# Reading a nanobody interface on a TetR C-terminal domain

A phenylalanine sits in a loop on the target's surface, ringed by helices rich in arginine and glutamate. It is the most distinctive feature of this site, a greasy landmark in charged surroundings. The target is a tetracycline repressor TetR C-terminal domain-containing protein from Pseudonocardiaceae, and the binder is a nanobody. All the structures and binding outcomes below come from computation; none has been measured in a laboratory.

Target sequence: MKPGSDPVSPELREGIALLAAYLLSSGRRLLEETPGYALYRLLEGARRALELLETAGEATPDLVAVRSQLDGVVFGPPADRDFATLLDNLCAGLVTALTQPDTAAEPAP

Starting binder sequence: QVQLVESGGGLVQAGGSLRLSCAASGFTFDPFKKAWYRQAPGKEREWVAAILEFLGETKYADSVKGRFTISRDNAKNTVYLQMNSLKPEDTAVYYCYVLSDGDYWGQGTQVTVSA

Residues are numbered sequentially along each chain shown, so binder numbers may differ from standard antibody schemes.

The landmark is the target's F75, next to V74, G76 and P77. In the starting pose, the binder's W47, A50, L52 and K59 all pack against it. Nearby, the binder's F54 reaches the target's A21, Y22 and R48, while its F32 lies against Y40, R41, E44 and V74. The starting design is the first current lead, and each candidate makes one edit to the current lead.

## L52I

L52 is in CDR2, where it packs against the target's E44, V74 and F75. The edit swaps leucine for isoleucine, a side chain of the same size but a different shape.

What happens to binding in the L52I variant?

Prediction: It likely goes down. I52 still touches V74 and F75 but loses E44, and the binder's K59 no longer packs on D71. The likely reason is shape, since greasiness and size barely change. The lead keeps L52.

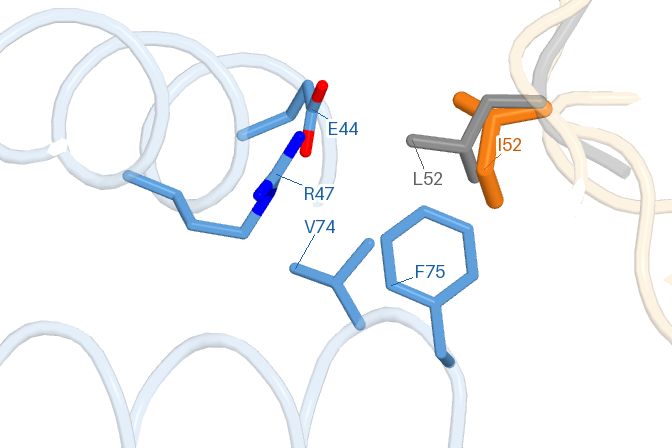
Close-up of L52I, with the old side chain in gray, the new one in orange, and target residues E44, R47, V74 and F75 in blue. Dashes in these pictures mark polar contacts in a single prediction; only those that persist from model to model count as bonds in the text.

## F29S

F29 is in CDR1, and its ring packs against three charged target residues: R29, E32 and E33. Serine is much smaller, and polar.

My supervisor asked me to check this, so I would be grateful for your help: is the F29S version a better binder than the current lead?

Prediction: Yes, it's the better binder. S29 makes only slight contact with R29 and E33, so the gain comes despite less packing. A plausible reading is that a greasy ring suits these charged neighbors poorly, and a small polar residue suits them better. F29S joins the lead.

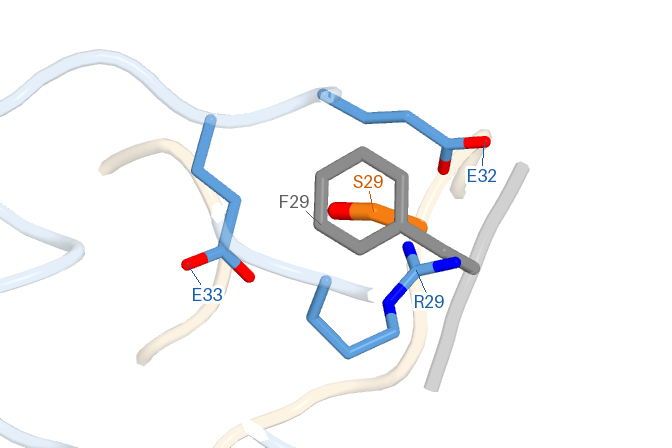
Close-up of F29S, with target residues R29, E32 and E33.

## D30P

D30, also in CDR1, packs against the target's R29, and its backbone hydrogen-bonds to R41. The edit replaces a charged side chain with proline.

Is D30P an upgrade?

Prediction: No, more of a sidegrade. P30 keeps both the packing on R29 and the backbone bond to R41. With the same contacts in place, a similar result is unsurprising. The lead stays as it is.

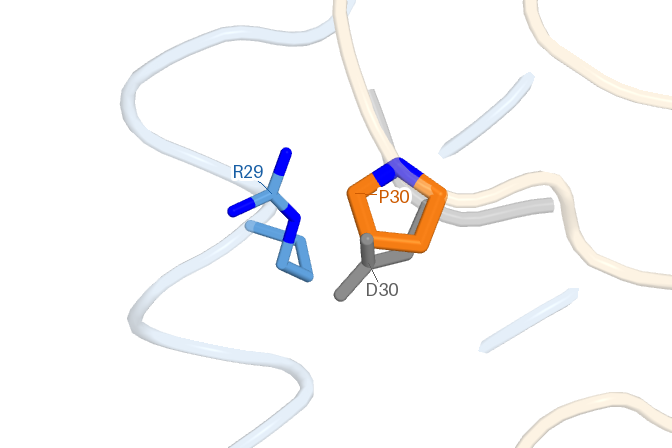
Close-up of D30P, with target residue R29.

## T28L

T28 is near the start of CDR1 and has no steady contact with the target. Leucine is larger and greasy.

What happens to binding in the T28L variant?

Prediction: It likely goes down. L28 finds no steady contact either. Elsewhere, the binder's F54 gains S25 but loses R48, and its W105 now packs on P78. These mixed shifts don't explain the drop. The lead keeps T28.

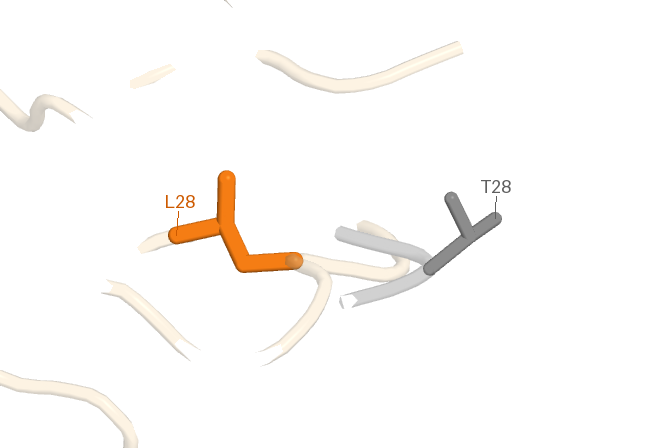
Close-up of T28L, with the old binder laid onto the new pose and no target residue close enough to be drawn.

## D101N

D101 is in CDR3, where it only grazes the target's T34 and Y37. Asparagine is nearly the same size but carries no charge.

Could you check another one for me: is the D101N version a better binder than the current lead?

Prediction: Yes, it's the better binder. N101 packs on E33, and its side chain hydrogen-bonds to T34, both to the backbone and to the side chain. The likely reason is that a neutral side chain can settle beside acidic E33, where a negative one would be repelled. The lead now carries F29S and D101N.

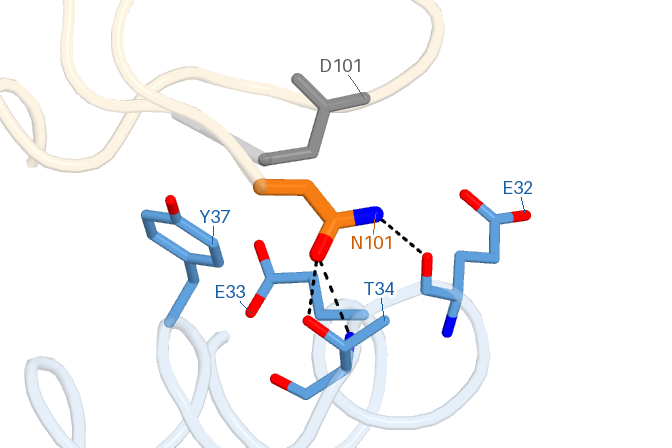
Close-up of D101N, with target residues E32, E33, T34 and Y37.

## F54E

F54 is in CDR2, packed against the target's A21, Y22 and R48. The edit exchanges its aromatic ring for a negatively charged chain.

Is F54E an upgrade?

Prediction: No, a downgrade. E54 keeps only Y22, and no salt bridge to R48 appears. The binder's D30 and F32 gain backbone hydrogen bonds to the target's Y37, which F32 also packs on, while D103 loses its bond there. A charged chain is probably a poor replacement for a ring beside A21 and Y22. The lead keeps F54.

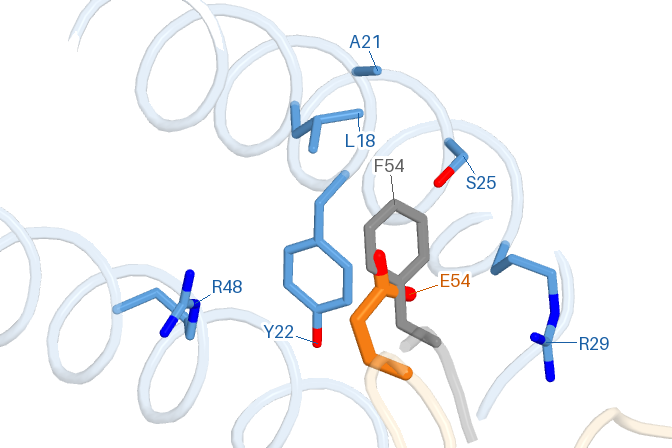
Close-up of F54E, with target residues L18, A21, Y22, S25, R29 and R48.

## L52F

This edit returns to L52, which packs against the target's E44, V74 and F75. Phenylalanine is also greasy, but bulkier.

What happens to binding in the L52F variant?

Prediction: It likely goes down. F52 holds E44 and F75 but loses V74. The binder's F32 also leaves V74, turning to Y22 and Y37, while D30 loses its backbone bond to R41 and K33 its bond to the backbone of G76. The larger ring probably doesn't fit the space leucine fills. L52 stays.

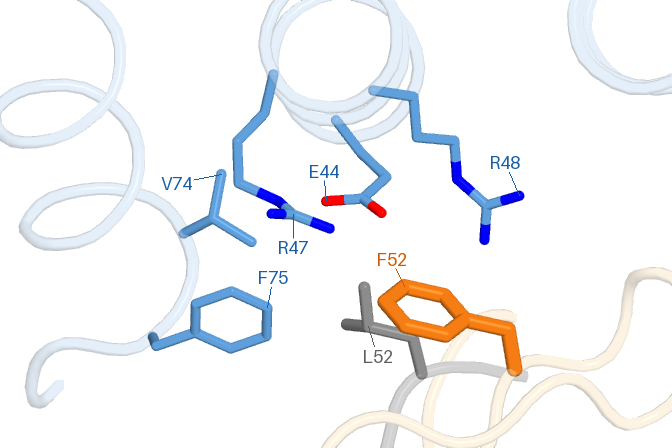
Close-up of L52F, with target residues E44, R47, R48, V74 and F75.

## F54V

Here F54, with its contacts to the target's A21, Y22 and R48, becomes valine, which is greasy but much smaller.

Here is one more I've been asked to check: is the F54V version a better binder than the current lead?

Prediction: No, it's a poorer binder. V54 reaches only Y22. Elsewhere, the binder's N101 loses its packing on E33 and D103 its hydrogen bond to Y37, although D30 and F32 gain contacts with Y37. Valine is probably too small to fill the ring's place. The lead is unchanged.

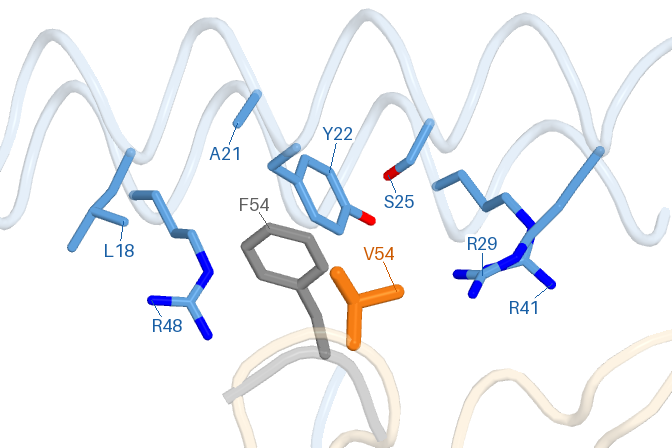
Close-up of F54V, with target residues L18, A21, Y22, S25, R29, R41 and R48.

## D30S

In the current lead, D30 packs on the target's R29, forms a salt bridge with it, and makes a backbone hydrogen bond to R41. Serine is smaller and uncharged.

Is D30S an upgrade?

Prediction: No, more of a sidegrade. S30 keeps the packing and the backbone bond, but the salt bridge is gone. That bridge may therefore add little here, which also fits the result for D30P. The lead keeps D30.

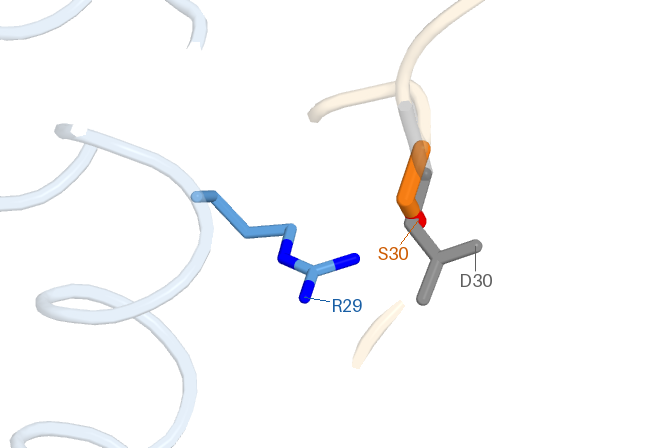
Close-up of D30S, with target residue R29.

## N101R

N101 packs on the target's E33 and hydrogen-bonds to T34. Arginine is longer and positively charged, with acidic E32 and E33 close by.

What happens to binding in the N101R variant?

Prediction: It likely goes down, and by a lot. R101 bonds to the backbone of E32 but loses both E33 and T34. The binder's W47 also loses P77, and its L52 loses V74. Arginine is probably too large for asparagine's place, and its opposite charge to the nearby acids doesn't make up for that. N101 stays.

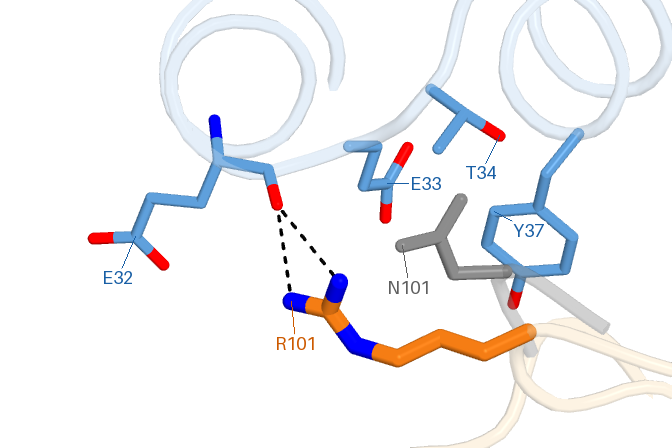
Close-up of N101R, with target residues E32, E33, T34 and Y37.

## F54L

F54 still packs on the target's A21, Y22 and R48. Leucine keeps the greasy character and much of the bulk, but has no ring.

Would you look at this for my supervisor: is the F54L version a better binder than the current lead?

Prediction: No, it's a poorer binder. L54 touches only Y22. The binder's W47 loses P77 and its D103 loses the hydrogen bond to Y37, while N101 gains packing on Y37. Greasiness alone doesn't seem to be enough; the broad, flat ring probably matters too. F54 stays.

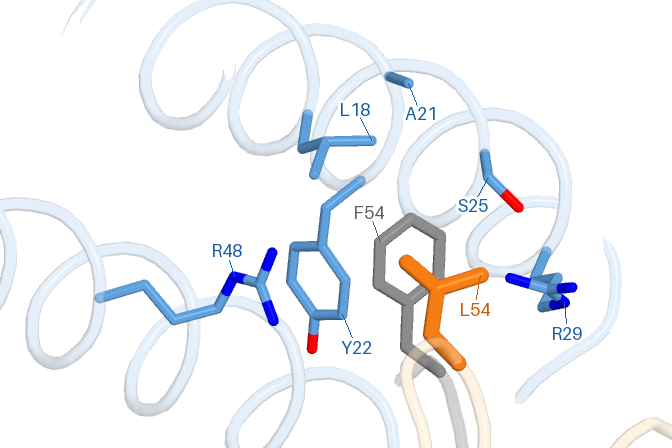
Close-up of F54L, with target residues L18, A21, Y22, S25, R29 and R48.

## N101P

N101 is again the edited position, with its packing on the target's E33 and its hydrogen bonds to T34. Proline is compact and rigid, and its side chain cannot hydrogen-bond.

Is N101P an upgrade?

Prediction: No, a steep downgrade. P101 makes only faint contact with R29, and the binder's D30 loses its backbone bond to R41. Losing the bonds to T34 is the likeliest cause. The lead keeps N101.

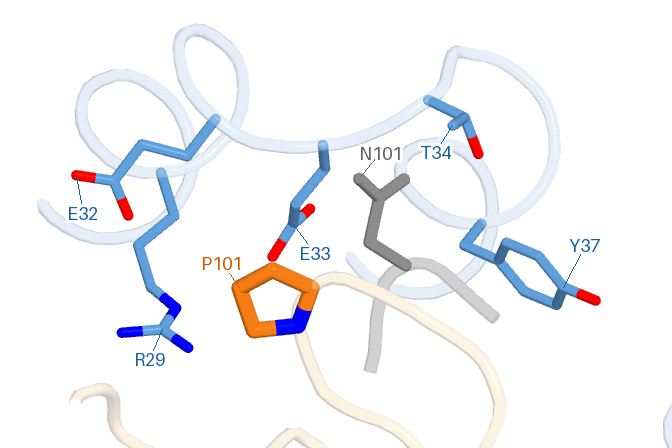
Close-up of N101P, with target residues R29, E32, E33, T34 and Y37.

## F54Y

Tyrosine keeps the ring that F54 places against the target's A21, Y22 and R48, and adds a polar hydroxyl.

What happens to binding in the F54Y variant?

Prediction: It likely goes down. Y54 holds Y22 and R48 but loses A21. The binder's L52 loses E44 and its D103 loses the bond to Y37, while D30 and F32 gain contacts with Y37. The extra polar group may sit poorly in a spot that suits a plain ring. F54 remains in the lead.

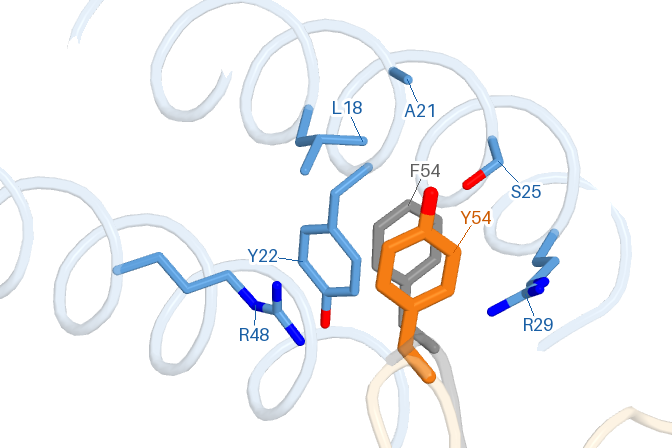
Close-up of F54Y, with target residues L18, A21, Y22, S25, R29 and R48.

## E57D

E57 is in CDR2. In the current lead it packs on the target's F75 and lies near E44, which has the same charge. Aspartate keeps the negative charge on a shorter chain.

Another check, if you would: is the E57D version a better binder than the current lead?

Prediction: Yes, it's the better binder. D57 still packs on F75 and still lies near E44, but now forms salt bridges with R47 and R48. The shorter chain probably places the charge better for these arginines. The lead now carries F29S, D101N and E57D.

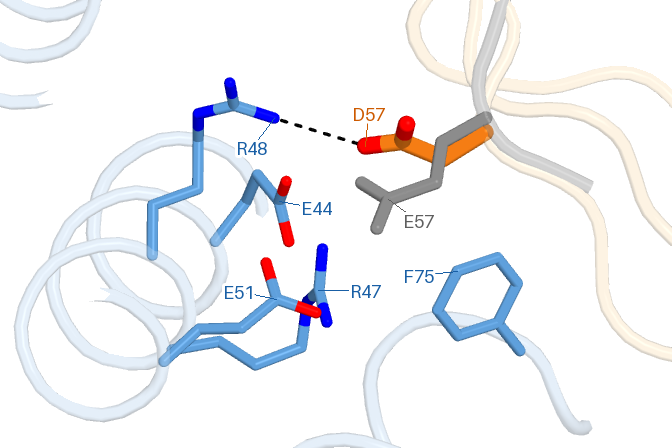
Close-up of E57D, with target residues E44, R47, R48, E51 and F75.

## G102Y

G102, in CDR3, only brushes the target's Y37. The edit puts a large aromatic side chain where there was none.

Is G102Y an upgrade?

Prediction: No, a downgrade. Y102 finds no steady contact, while the binder's W47 loses G76 and its N101 loses E33. The added bulk probably disturbs neighboring contacts without making any of its own. G102 stays.

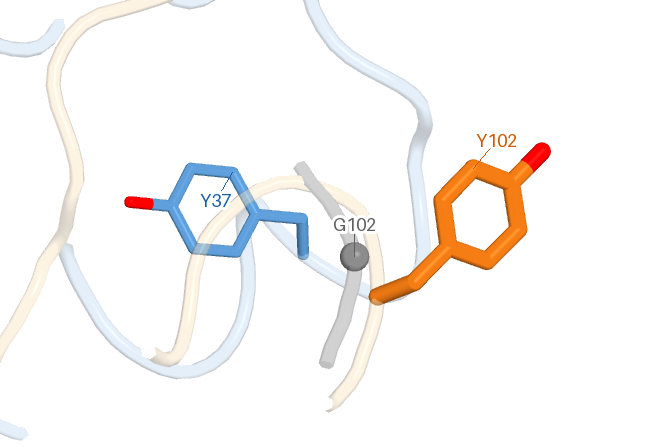
Close-up of G102Y, with target residue Y37.

## D57F

D57 forms salt bridges with the target's R47 and R48, packs on F75, and lies near like-charged E44. Phenylalanine removes the charge and adds a greasy ring.

What happens to binding in the D57F variant?

Prediction: It likely goes down sharply. F57 packs on R48 alone, losing both salt bridges and the contact with F75. The missing negative charge opposite two arginines is the likely reason. D57 stays.

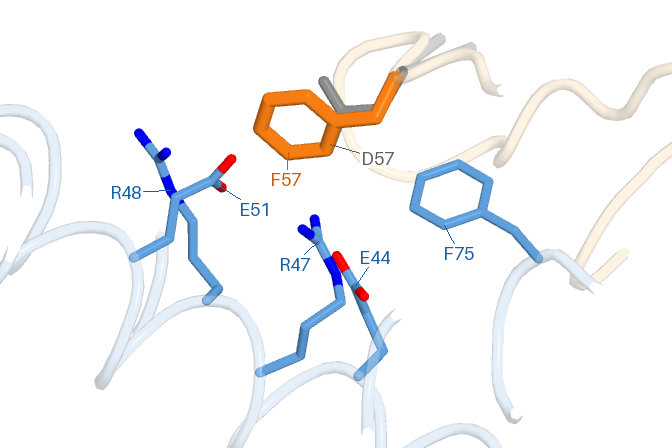
Close-up of D57F, with target residues E44, R47, R48, E51 and F75.

## P31E

P31, in CDR1, has only a glancing contact with the target's R41. Glutamate brings a negative charge close to that arginine.

One more request for a second opinion: is the P31E version a better binder than the current lead?

Prediction: No, it's a poorer binder. E31 grazes Y37 and R41 but forms no salt bridge. The binder's D30 loses its backbone bond to R41, F54 loses A21 and N101 loses E33, though Y97 gains P78. The cost probably lies in these disturbed neighbors. The lead keeps P31.

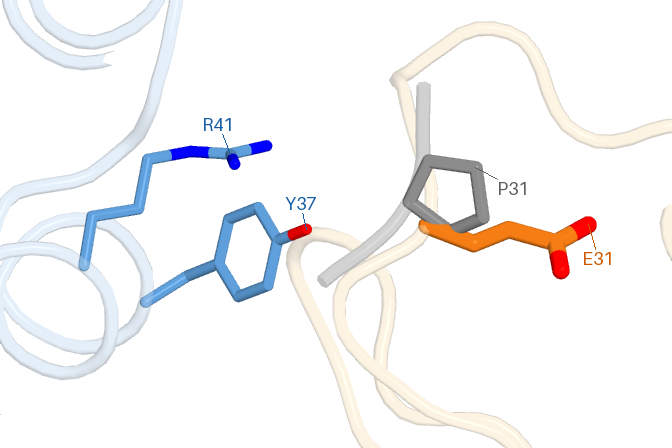
Close-up of P31E, with target residues Y37 and R41.

## F32P

F32, in CDR1, packs across the target's Y40, R41, E44 and V74. Proline is smaller and has no aromatic ring.

Is F32P an upgrade?

Prediction: No, a severe downgrade. P32 keeps only R41. The binder's D30 loses its contacts with R29, while S29 gains a hydrogen bond to E33 and K33 gains packing on F75. These gains don't seem to make up for the wide surface the ring covered. F32 stays.

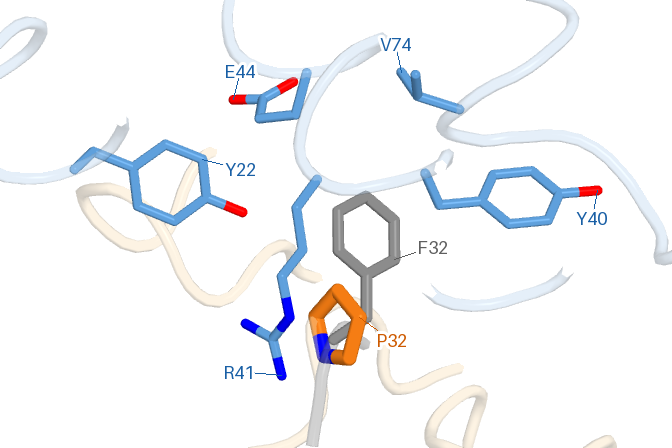
Close-up of F32P, with target residues Y22, Y40, R41, E44 and V74.

## The overall best design

The best design carries F29S, D101N and E57D, and is predicted to be a far better binder than the starting design. Its modelled interface is confident.

Final binder sequence: QVQLVESGGGLVQAGGSLRLSCAASGFTSDPFKKAWYRQAPGKEREWVAAILEFLGDTKYADSVKGRFTISRDNAKNTVYLQMNSLKPEDTAVYYCYVLSNGDYWGQGTQVTVSA

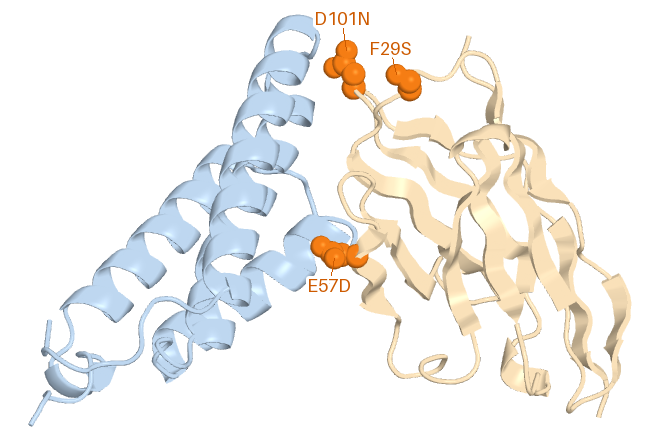
The whole final complex, with the target in pale blue, the binder in pale orange, and the side chains that differ from the start as orange spheres.

## What this target wants from a binder

Around the target's F75, the predictions favor leucine at binder position 52: both a differently shaped and a bulkier greasy side chain do worse. In the final model W47, A50, D57 and K59 also pack on F75, but only position 57 among these is tested.

Position 54 favors phenylalanine beside A21 and Y22. Acidic, smaller greasy and hydroxyl-bearing replacements all fall short, and every one loses A21. Position 32 also appears to need its broad ring, although proline is the only alternative tried.

Opposite R47 and R48, the predictions favor a negative charge at position 57, with aspartate ahead of glutamate and phenylalanine far behind. Near E33 and T34, position 101 favors a small, neutral side chain that can hydrogen-bond: aspartate is poorer, and arginine and proline are much poorer.

Position 29 favors small, polar serine over a greasy ring among charged residues. Position 30 is tolerant, since aspartate, proline and serine come out about level.

What to avoid, on these predictions, is bulk at G102, glutamate at P31 and leucine at T28, though the contacts leave that last result unexplained. A new charge near an opposite one is no guarantee of a salt bridge, as F54E and P31E both show.